A binder for this site has to satisfy two kinds of surface at once. One is a loop of small, mostly nonpolar residues with little for a side chain to grip. The other is an exposed strand where charged, polar and greasy side chains sit close together, with backbone groups open to pairing. Acidic and basic residues lie near each other, so a charge that suits one spot may be wrong a short distance away.

The target is the CopZ zinc binding domain-containing protein, from bacteria, and the binder is a nanobody. Every structure and every binding outcome here is computed; nothing has been measured.

Target sequence: MAENCECPPEGGTTTREPATAGSSLACPACAQSGKTIDTLTLKAMLVHSLTELREVDYRFCRTSECSVVYYSADGEQQFLERDLRETVHNKHPDDDGVFVCYCFRHTPQSIKRELAETGLSTVVASITAGIQAGQCACDIRNPQGDCCLGNVHAVVERAVVVDSASLRSTAS

Starting nanobody: QVQLVESGGGLVQAEGSLRLSCLVSGDTIEYYGMGWYRQAPGKQREFVARIYRDGRTEYADSVRGRFTISKDNSKKTLYLQMGSLQPEDTAVYYCRLVSVRTYWGQGTQVTVSS

Here is the predicted structure of the unmutated complex.
Amino acid sequence: MAENCECPPEGGTTTREPATAGSSLACPACAQSGKTIDTLTLKAMLVHSLTELREVDYRFCRTSECSVVYYSADGEQQFLERDLRETVHNKHPDDDGVFVCYCFRHTPQSIKRELAETGLSTVVASITAGIQAGQCACDIRNPQGDCCLGNVHAVVERAVVVDSASLRSTAS
Amino acid sequence: QVQLVESGGGLVQAEGSLRLSCLVSGDTIEYYGMGWYRQAPGKQREFVARIYRDGRTEYADSVRGRFTISKDNSKKTLYLQMGSLQPEDTAVYYCRLVSVRTYWGQGTQVTVSS
């Protein structure tokens, strides 16, 4: 069982040397430190011509209330959600209609519906099976460029806590 | 296309004040950090001030306490209020907006006479 979600690795991010043109770990809009993201993810997500991409490192802004999704380490670019083909789960933690798992198309709404109808959630097991079968492509499907299981676990845990015993017992 | 147009520069005596404006067309500004930079003759362009989306500001040490950056999202305008101006503040001042690419205005000249 792949507890850490072994989605296809981001290209060389652990060994990649920062560009010498200056680098910034901080998001240019919110000043919080983002995480490194593979340029392949940007190529898959951006609606703009890929000629706009620079030969520098990019980072994902993890701040939920910040409108910036990606920014370049040299401080010359930032992309908003409107610049992407997908709505980003991290930016909409309370929107049950936004995908939490993009490869296998799960939403908080579908997770909550299964829990209400059956009393169980199978989504983690289902995603894990798909990963073990080699079907995951998080590097090109997830705007965060990494495994969705962390976000999925969080959604399931919240849904169980919010779903009181009376709501769960009457859902079927 | 995004365009930035600075205004408000001019000639001012030392200890005087100016207010620069940067009007942005072709996009909103509320989601972006913006900043002011300046370039004196024969020198590299240098950072002056920036304002983040959440309203936080940063200033170069040389202007801290004398300059105030602000923006009005509804008017799509970035401002720089410059007080206690000195001859070393003489430069072309540029507005910067970072989005899918970096946009610069054409600049506005500020000249501070001694």
């Amino acid at each position: 069982m792949a507890e850490n979600c072994e989605c296809p690795p981001e290209g060389g991010t652990t060994t990649r040397e920062p560009a010498t043109a200056g680098s910034s770990l901080a998001c240019p809009a919110c000043a919080q430190s983002g995480k490194t993201i593979d340029t392949l993810t940007l190529k898959a997500m951006l609606v703009h011509s890929l000629t706009e991409l620079r030969e520098v490192d990019y980072r994902f802004c993890r701040t939920s209330e910040c409108s910036v999704v990606y920014y370049s380490a040299d401080g010359e670019q930032q992309f908003l959600e409107r610049d992407l083909r997908e709505t980003v789960h991290n930016k909409h933690p309370d929107d049950d209609g936004v995908f939490v798992c993009y490869c296998f198309r799960h939403t908080p709404q579908s997770i909550k519906r299964e829990l209400a109808e059956t009393g169980l959630s199978t989504v983690v097991a289902s995603i894990t099976a798909g990963i073990q079968a080699g079907q995951c492509a998080c590097d090109i499907r997830n705007p965060q460029g990494d495994c969705c299981l962390g976000n999925v676990h969080a959604v399931v845990e919240r849904a169980v806590v919010v779903d009181s015993a009376s709501l769960r017992s009457t859902a079927s | 296309q995004v365009q930035l147009v600075e205004s408000g520069g001019g000639l001012v005596q030392a200890e005087g004040s100016l207010r620069l404006s940067c009007l942005v067309s072709g996009d909103t500004i509320e989601y972006y950090g913006m900043g002011w930079y300046r370039q004196a003759p024969g020198k590299q362009r240098e950072f002056v001030a920036r304002i983040y989306r959440d309203g936080r500001t940063e200033y170069a040490d040389s202007v801290r306490g004398r300059f105030t950056i602000s923006k009005d999202n509804s008017k799509k305008t970035l401002y720089l209020q410059m007080g206690s101006l000195q001859p070393e503040d003489t430069a072309v001042y540029y507005c910067r907006l970072v989005s899918v690419r970096t946009y610069w205005g054409q600049g506005t000249q500020v000249t501070v006479s001694s």

Binder residues are numbered sequentially along the chain shown, not by an antibody scheme. In the starting model, CDR1 and CDR2 cover the target's P28–A31 loop and reach S67, L80 and R82. CDR3 runs along the target's E76–F79 strand, pairing backbone to backbone with E76 and Q78. Each variant below changes the running best, which at first is this starting design.

### G33D/R101S

On this prediction, G33D/R101S would make binding much weaker. G33, in CDR1, only grazes the target's P28, A29 and Q78, while R101, in CDR3, forms a salt bridge with the target's E52. The variant's modelled complex is too uncertain to show new contacts. Serine carries no charge to offer E52, which may be part of the problem, but the two changes can't be separated. The starting design remains the running best.

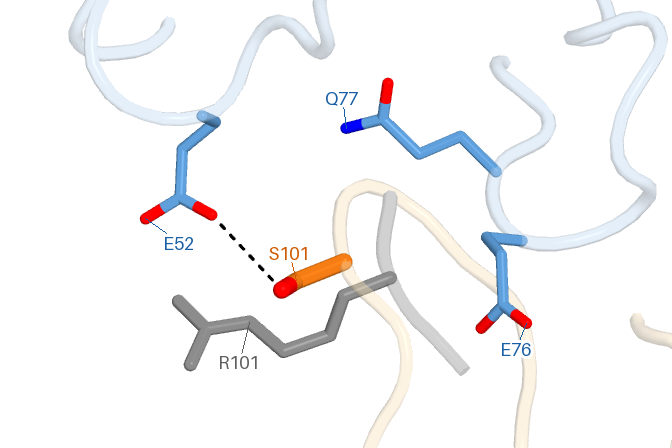
Close-up of R101S, with the old side chain in gray, the new one in orange and the target's E52, E76 and Q77 in blue. In every panel, a dashed line is a polar contact in that particular model; a bond that most other predictions lack is treated as absent in the text.

### R53L/T102H

Versus the running best, the R53L/T102H variant is probably the weaker binder, by a wide margin. R53, in CDR2, lies against the target's A29, pairs with it through the backbone, and uses its side chain to hydrogen-bond the backbone of E65. T102, in CDR3, is bonded to the target's E76 through both backbone and side chain. No reliable new contacts can be read from the model. Leucine can't make the hydrogen bond to E65, a plausible loss, though histidine at 102 may matter as much. The variant is dropped.

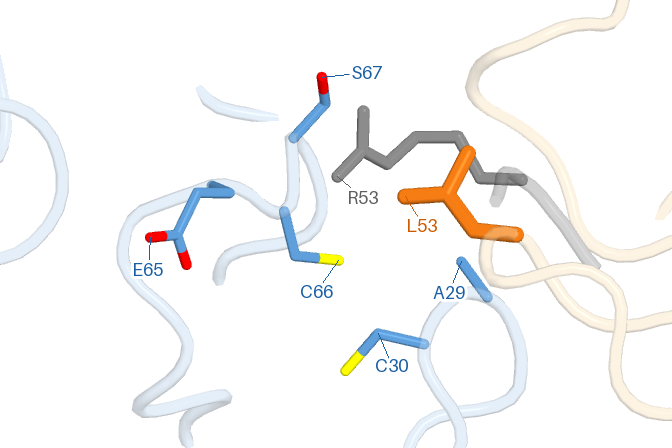
Close-up of R53L, with the target's A29, C30, E65, C66 and S67.

### Y52S/S99D

Benchmarked against the running best, the Y52S/S99D variant ranked much lower for predicted binding. Y52, in CDR2, spreads over the target's P28, A29 and A31. S99, in CDR3, pairs with Q78 backbone to backbone. The model doesn't settle on a trustworthy arrangement for the new residues. Serine is probably too small to cover the loop as tyrosine does, but S99D changes at the same time and could share the blame. The starting design carries on.

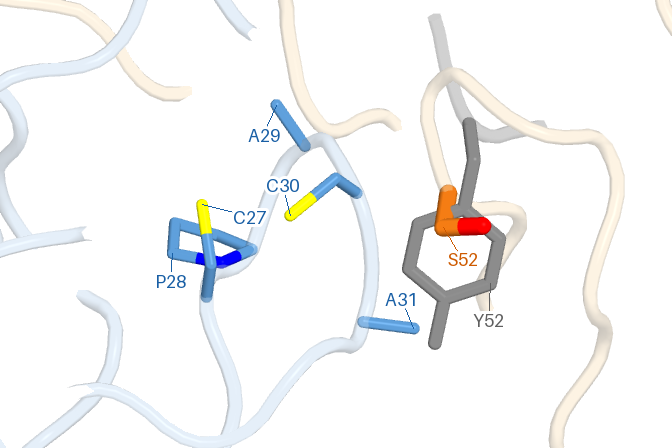
Close-up of Y52S, with the target's C27, P28, A29, C30 and A31.

### Y52W/V100N

On this prediction, Y52W/V100N would make binding much weaker. Y52 covers the nonpolar loop as before, and tryptophan would keep an aromatic ring there. V100, in CDR3, rests against the target's H48 and F79 while its backbone bonds to Q77 and Q78. The new interface is too poorly defined to compare. One likely cost is putting polar asparagine where valine meets F79, but this pairing of changes can't show whether tryptophan is acceptable at 52. Neither change is kept.

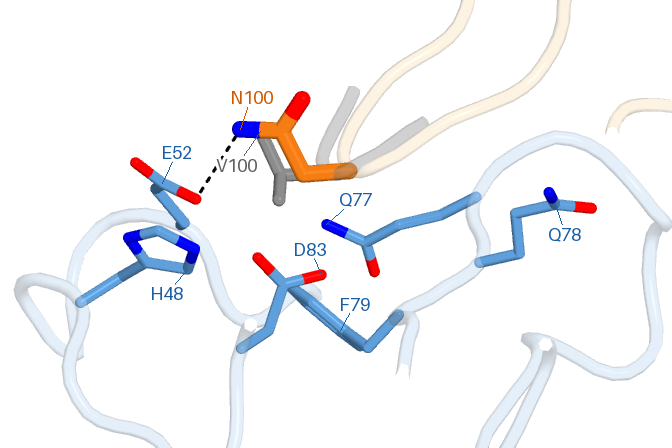
Close-up of V100N, with the target's H48, E52, Q77, Q78, F79 and D83.

### D27W/D54M

Versus the running best, the D27W/D54M variant is probably the weaker binder, and by a large margin. D27, in CDR1, forms a salt bridge with the target's R82. D54, in CDR2, has only a marginal contact with A29. The variant's pose is not dependable enough to say what replaces them. Tryptophan has no negative charge to pair with R82, so D27W is the more natural suspect, although nothing here isolates it. The running best is unchanged.

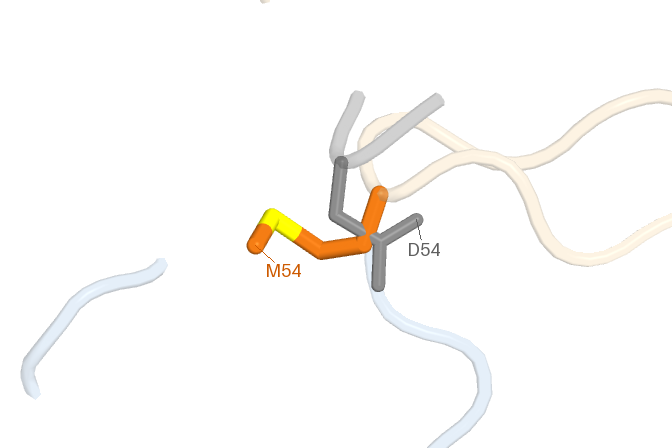
Close-up of D54M, where no target residue is close enough to be drawn.

### V98G/R101Y

Benchmarked against the running best, the V98G/R101Y variant ranked lower for predicted binding, a plain loss rather than a large one. V98, in CDR3, lies against the target's E76 and Q77, and its backbone bonds to Q78. R101 forms the salt bridge with E52. The model gives no firm picture of G98 or Y101. Glycine removes the side chain that covers E76 and Q77, and tyrosine removes the charge facing E52; either could contribute. The starting design stays in place.

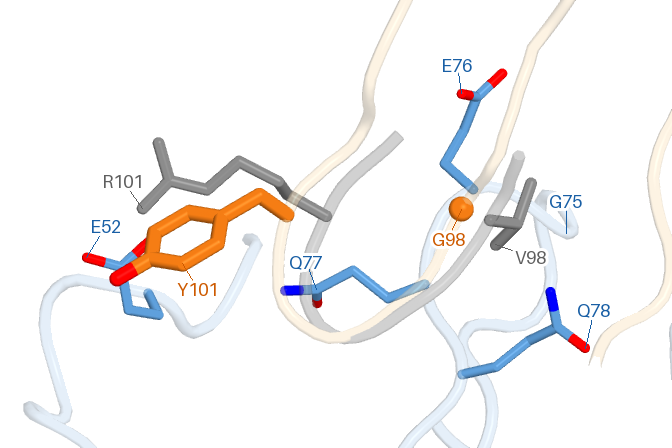
Close-up of V98G/R101Y, with the target's E52, G75, E76, Q77 and Q78.

### Y52N/R101L

On this prediction, Y52N/R101L would make binding much weaker. Y52 is the aromatic residue over the target's P28, A29 and A31, and R101 is the partner of E52. What the new side chains touch can't be read with confidence. Asparagine is smaller and more polar than tyrosine, and leucine is uncharged, so the variant gives up aromatic cover and a salt bridge together. Which loss weighs more is unknown. The variant is set aside.

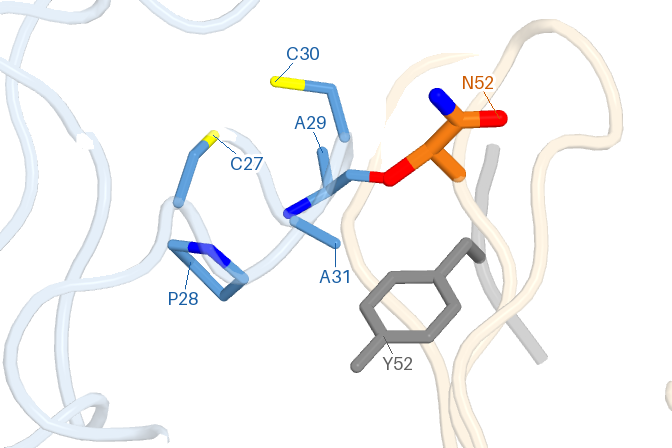
Close-up of Y52N, with the target's C27, P28, A29, C30 and A31.

### V98Y/T102K

Versus the running best, the V98Y/T102K variant is probably the weaker binder, again by a wide margin. V98 lies along the target's E76 and Q77, and T102 bonds to E76 through both side chain and backbone. The modelled complex is too unsure to reveal new partners. Lysine's positive charge might seem welcome beside E76, but both replacements are much bulkier than the originals, and crowding along the strand is a reasonable guess. The starting design is still the one to build on.

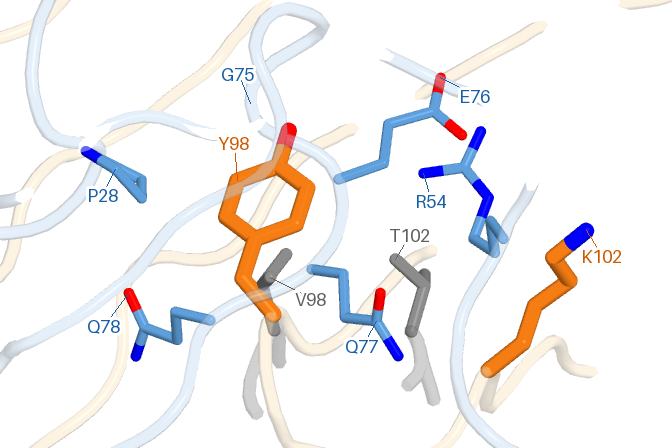
Close-up of V98Y/T102K, with the target's P28, R54, G75, E76, Q77 and Q78.

### Y32F/G33V

Benchmarked against the running best, the Y32F/G33V variant ranked higher for predicted binding. Y32, in CDR1, touches the target's Q78 and L80 and hydrogen-bonds R82. Phenylalanine lacks the hydroxyl, so that bond goes, and F32 keeps only its contact with L80. V33 now rests on P28, which G33 merely grazed. Elsewhere, Y52 loses A29 and the backbone of V98 loses its bond to Q78. With more contacts lost than gained, the model doesn't explain the improvement. Both changes are carried forward.

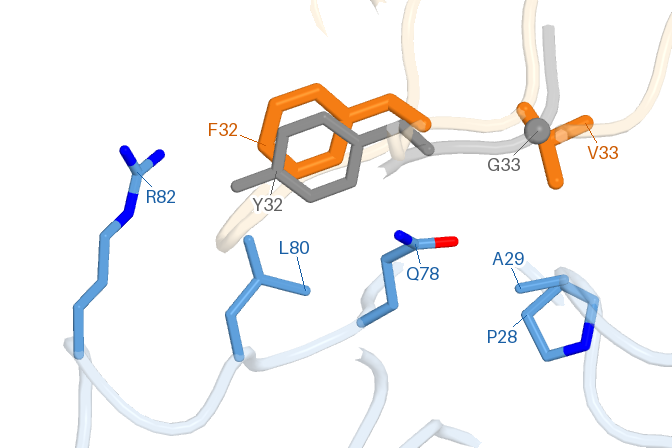
Close-up of Y32F/G33V, with the target's P28, A29, Q78, L80 and R82.

### V33G/R53I

On this prediction, V33G/R53I would make binding stronger. V33G restores the original glycine, trading the contact with the target's P28 for a glancing touch on P28 and A29. R53 rests on A29 and reaches the backbone of E65. I53 gives up that hydrogen bond but lies against A29, C30 and C66, with its backbone paired to A29. Y52 also settles over A29, C30 and A31, while Y31 loses a backbone bond to Q78. A nonpolar side chain probably suits this nonpolar patch better, though R53I isn't tested alone. The new running best has F32, G33 and I53.

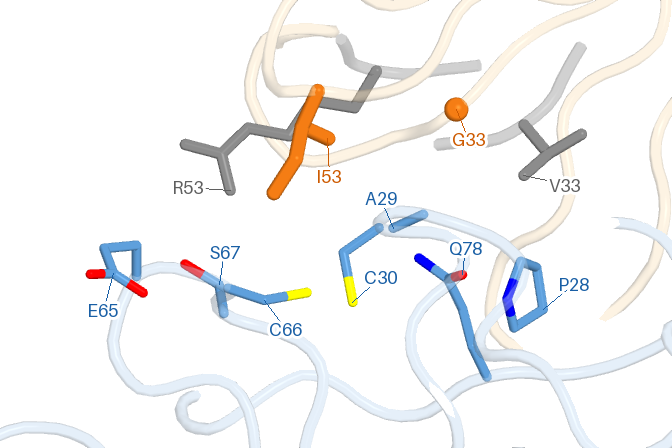
Close-up of V33G/R53I, with the target's P28, A29, C30, E65, C66, S67 and Q78.

### Y31D/I53L

Versus the running best, the Y31D/I53L variant is probably the weaker binder. Y31, in CDR1, touches the target's S67 and L80. D31 keeps both contacts and adds a hydrogen bond to S67 and a backbone bond to Q78. L53 keeps A29 but loses C30 and C66, Y52 also loses C30, and the backbone of V98 loses Q78. Leucine's different shape may fit the patch less well than isoleucine's, but the cost of aspartate at 31 is not separated out. The running best keeps Y31 and I53.

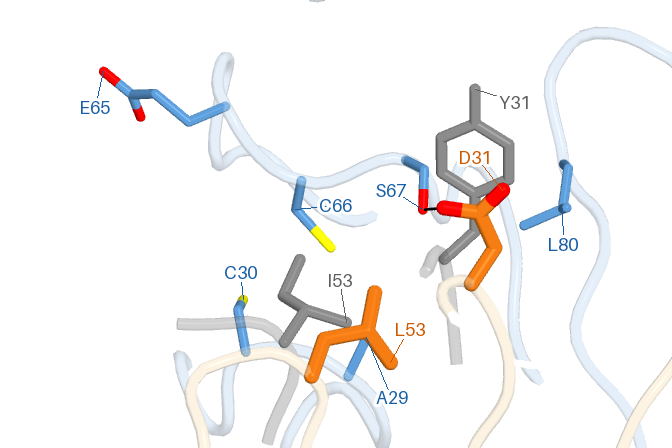
Close-up of Y31D/I53L, with the target's A29, C30, E65, C66, S67 and L80.

### D27Q/R56N

Benchmarked against the running best, the D27Q/R56N variant ranked much lower for predicted binding. D27 holds the salt bridge with the target's R82, and R56, in CDR2, uses its side chain to hydrogen-bond the backbone of C30. The variant's contacts can't be trusted enough to compare. Glutamine is polar but neutral, so it can't replace the salt bridge. Asparagine is shorter than arginine and may not reach C30 in the same way. Neither change is kept.

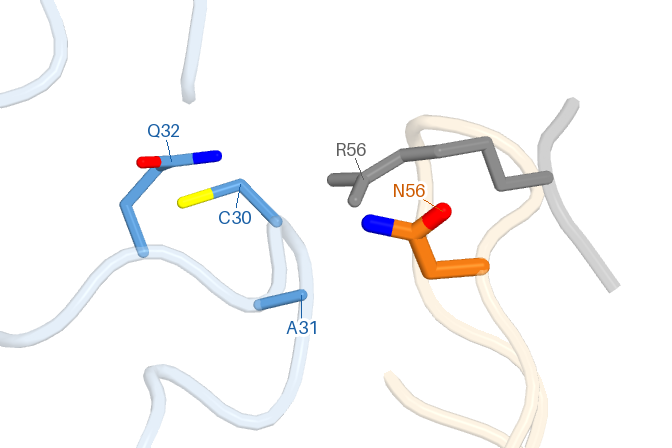
Close-up of R56N, with the target's C30, A31 and Q32.

### G55D/V100I

On this prediction, G55D/V100I would make binding stronger. Residue 55, in CDR2, has no lasting contact with the target either before or after the change. I100 holds its backbone bonds to Q77 and Q78 and its contact with F79, but loses H48. The backbone of Y31 regains its bond to Q78. Isoleucine is slightly larger than valine and just as nonpolar, which may suit F79, but the contacts are too similar to divide the credit. Both changes join the running best.

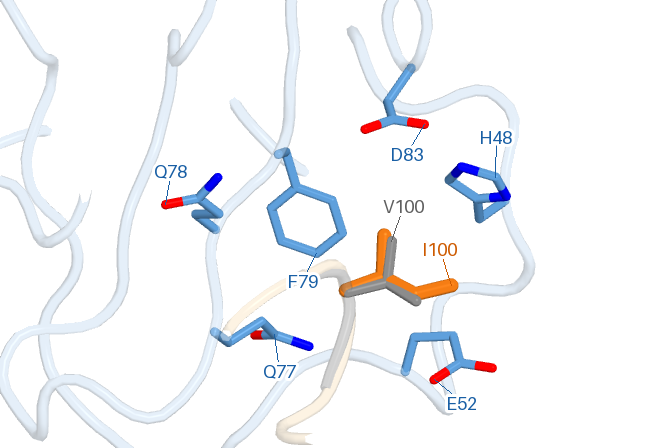
Close-up of V100I, with the target's H48, E52, Q77, Q78, F79 and D83.

### Y31N/R96S

Versus the running best, the Y31N/R96S variant is probably the weaker binder, by a wide margin. N31 keeps tyrosine's contacts with the target's S67 and L80 and its backbone bond to Q78, and adds a hydrogen bond to S67. R96, in CDR3, forms a salt bridge with E76 and bonds to the backbone of G75; S96 has no lasting contact at all. The lost charge pairing points towards R96S as the main cost, without proving it. The running best keeps both original residues.

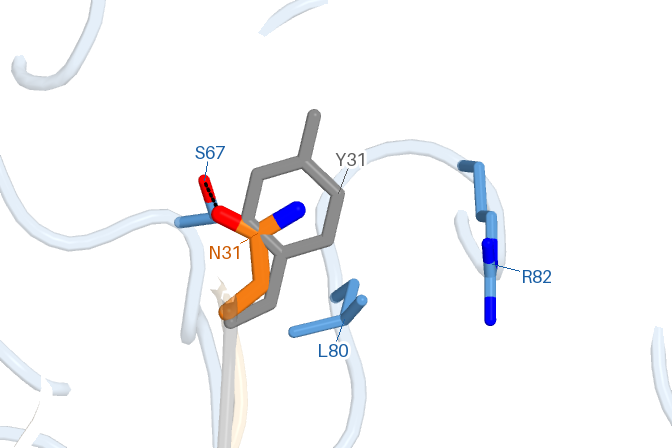
Close-up of Y31N, with the target's S67, L80 and R82.

### D27N/V98I

Benchmarked against the running best, the D27N/V98I variant ranked much lower for predicted binding. I98 keeps valine's contacts with the target's E76 and Q77 and its backbone bond to Q78, and adds P28. N27 only brushes R82, where D27 formed a salt bridge. Asparagine is close to aspartate in size but has no charge, so the missing salt bridge is the likelier reason, even though V98I isn't tested separately. The running best stands.

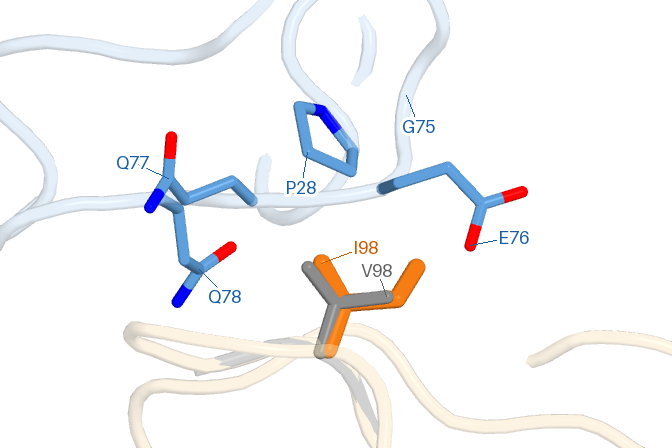
Close-up of V98I, with the target's P28, G75, E76, Q77 and Q78.

### The design that results

The overall best is the G55D/V100I variant. It differs from the starting design by Y32F, R53I, G55D and V100I, and is predicted to bind far more strongly. Its modelled interface is confident.

Final nanobody: QVQLVESGGGLVQAEGSLRLSCLVSGDTIEYFGMGWYRQAPGKQREFVARIYIDDRTEYADSVRGRFTISKDNSKKTLYLQMGSLQPEDTAVYYCRLVSIRTYWGQGTQVTVSS

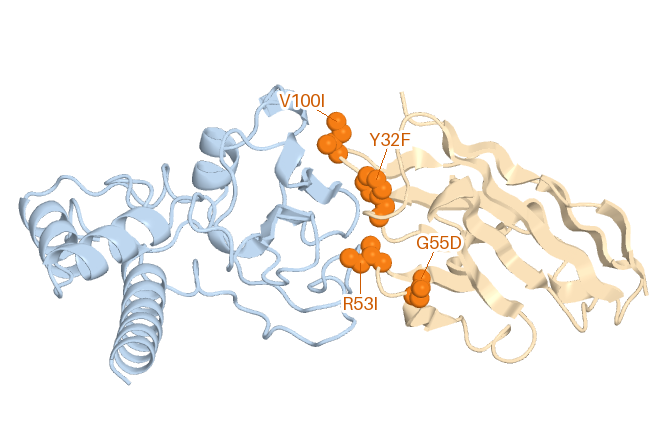
The whole final complex, with the target in pale blue, the binder in pale orange and the side chains that differ from the start as orange spheres.

### What this target wants from a binder

The predictions favor a negative charge at binder position 27, facing the target's R82: tryptophan, glutamine and asparagine all came with large predicted losses, each alongside another change. They also favor arginine at 96, facing E76, and at 56, reaching the backbone of C30, though each was tested only once and in company.

Over the small nonpolar loop, they favor tyrosine at 52. Serine, asparagine and tryptophan all fared much worse, but never alone. At 53, isoleucine looks better than arginine or leucine. Phenylalanine at 32 is carried in the best design, for reasons the contacts leave open.

Along the strand, the predictions favor a modest nonpolar side chain at 98 and 100. Valine is the safe choice at 98, and isoleucine is the favored one at 100, where polar asparagine did badly. Threonine at 102 is best left alone, since histidine and lysine both accompanied large losses.

Position 101 is less certain. Every replacement of its arginine came with a weaker prediction, yet its salt bridge with E52 is absent from the final modelled interface. The main things to avoid are neutralizing the charges that face R82 and E76, shrinking the aromatic cover over the loop, and crowding the strand with bulky side chains.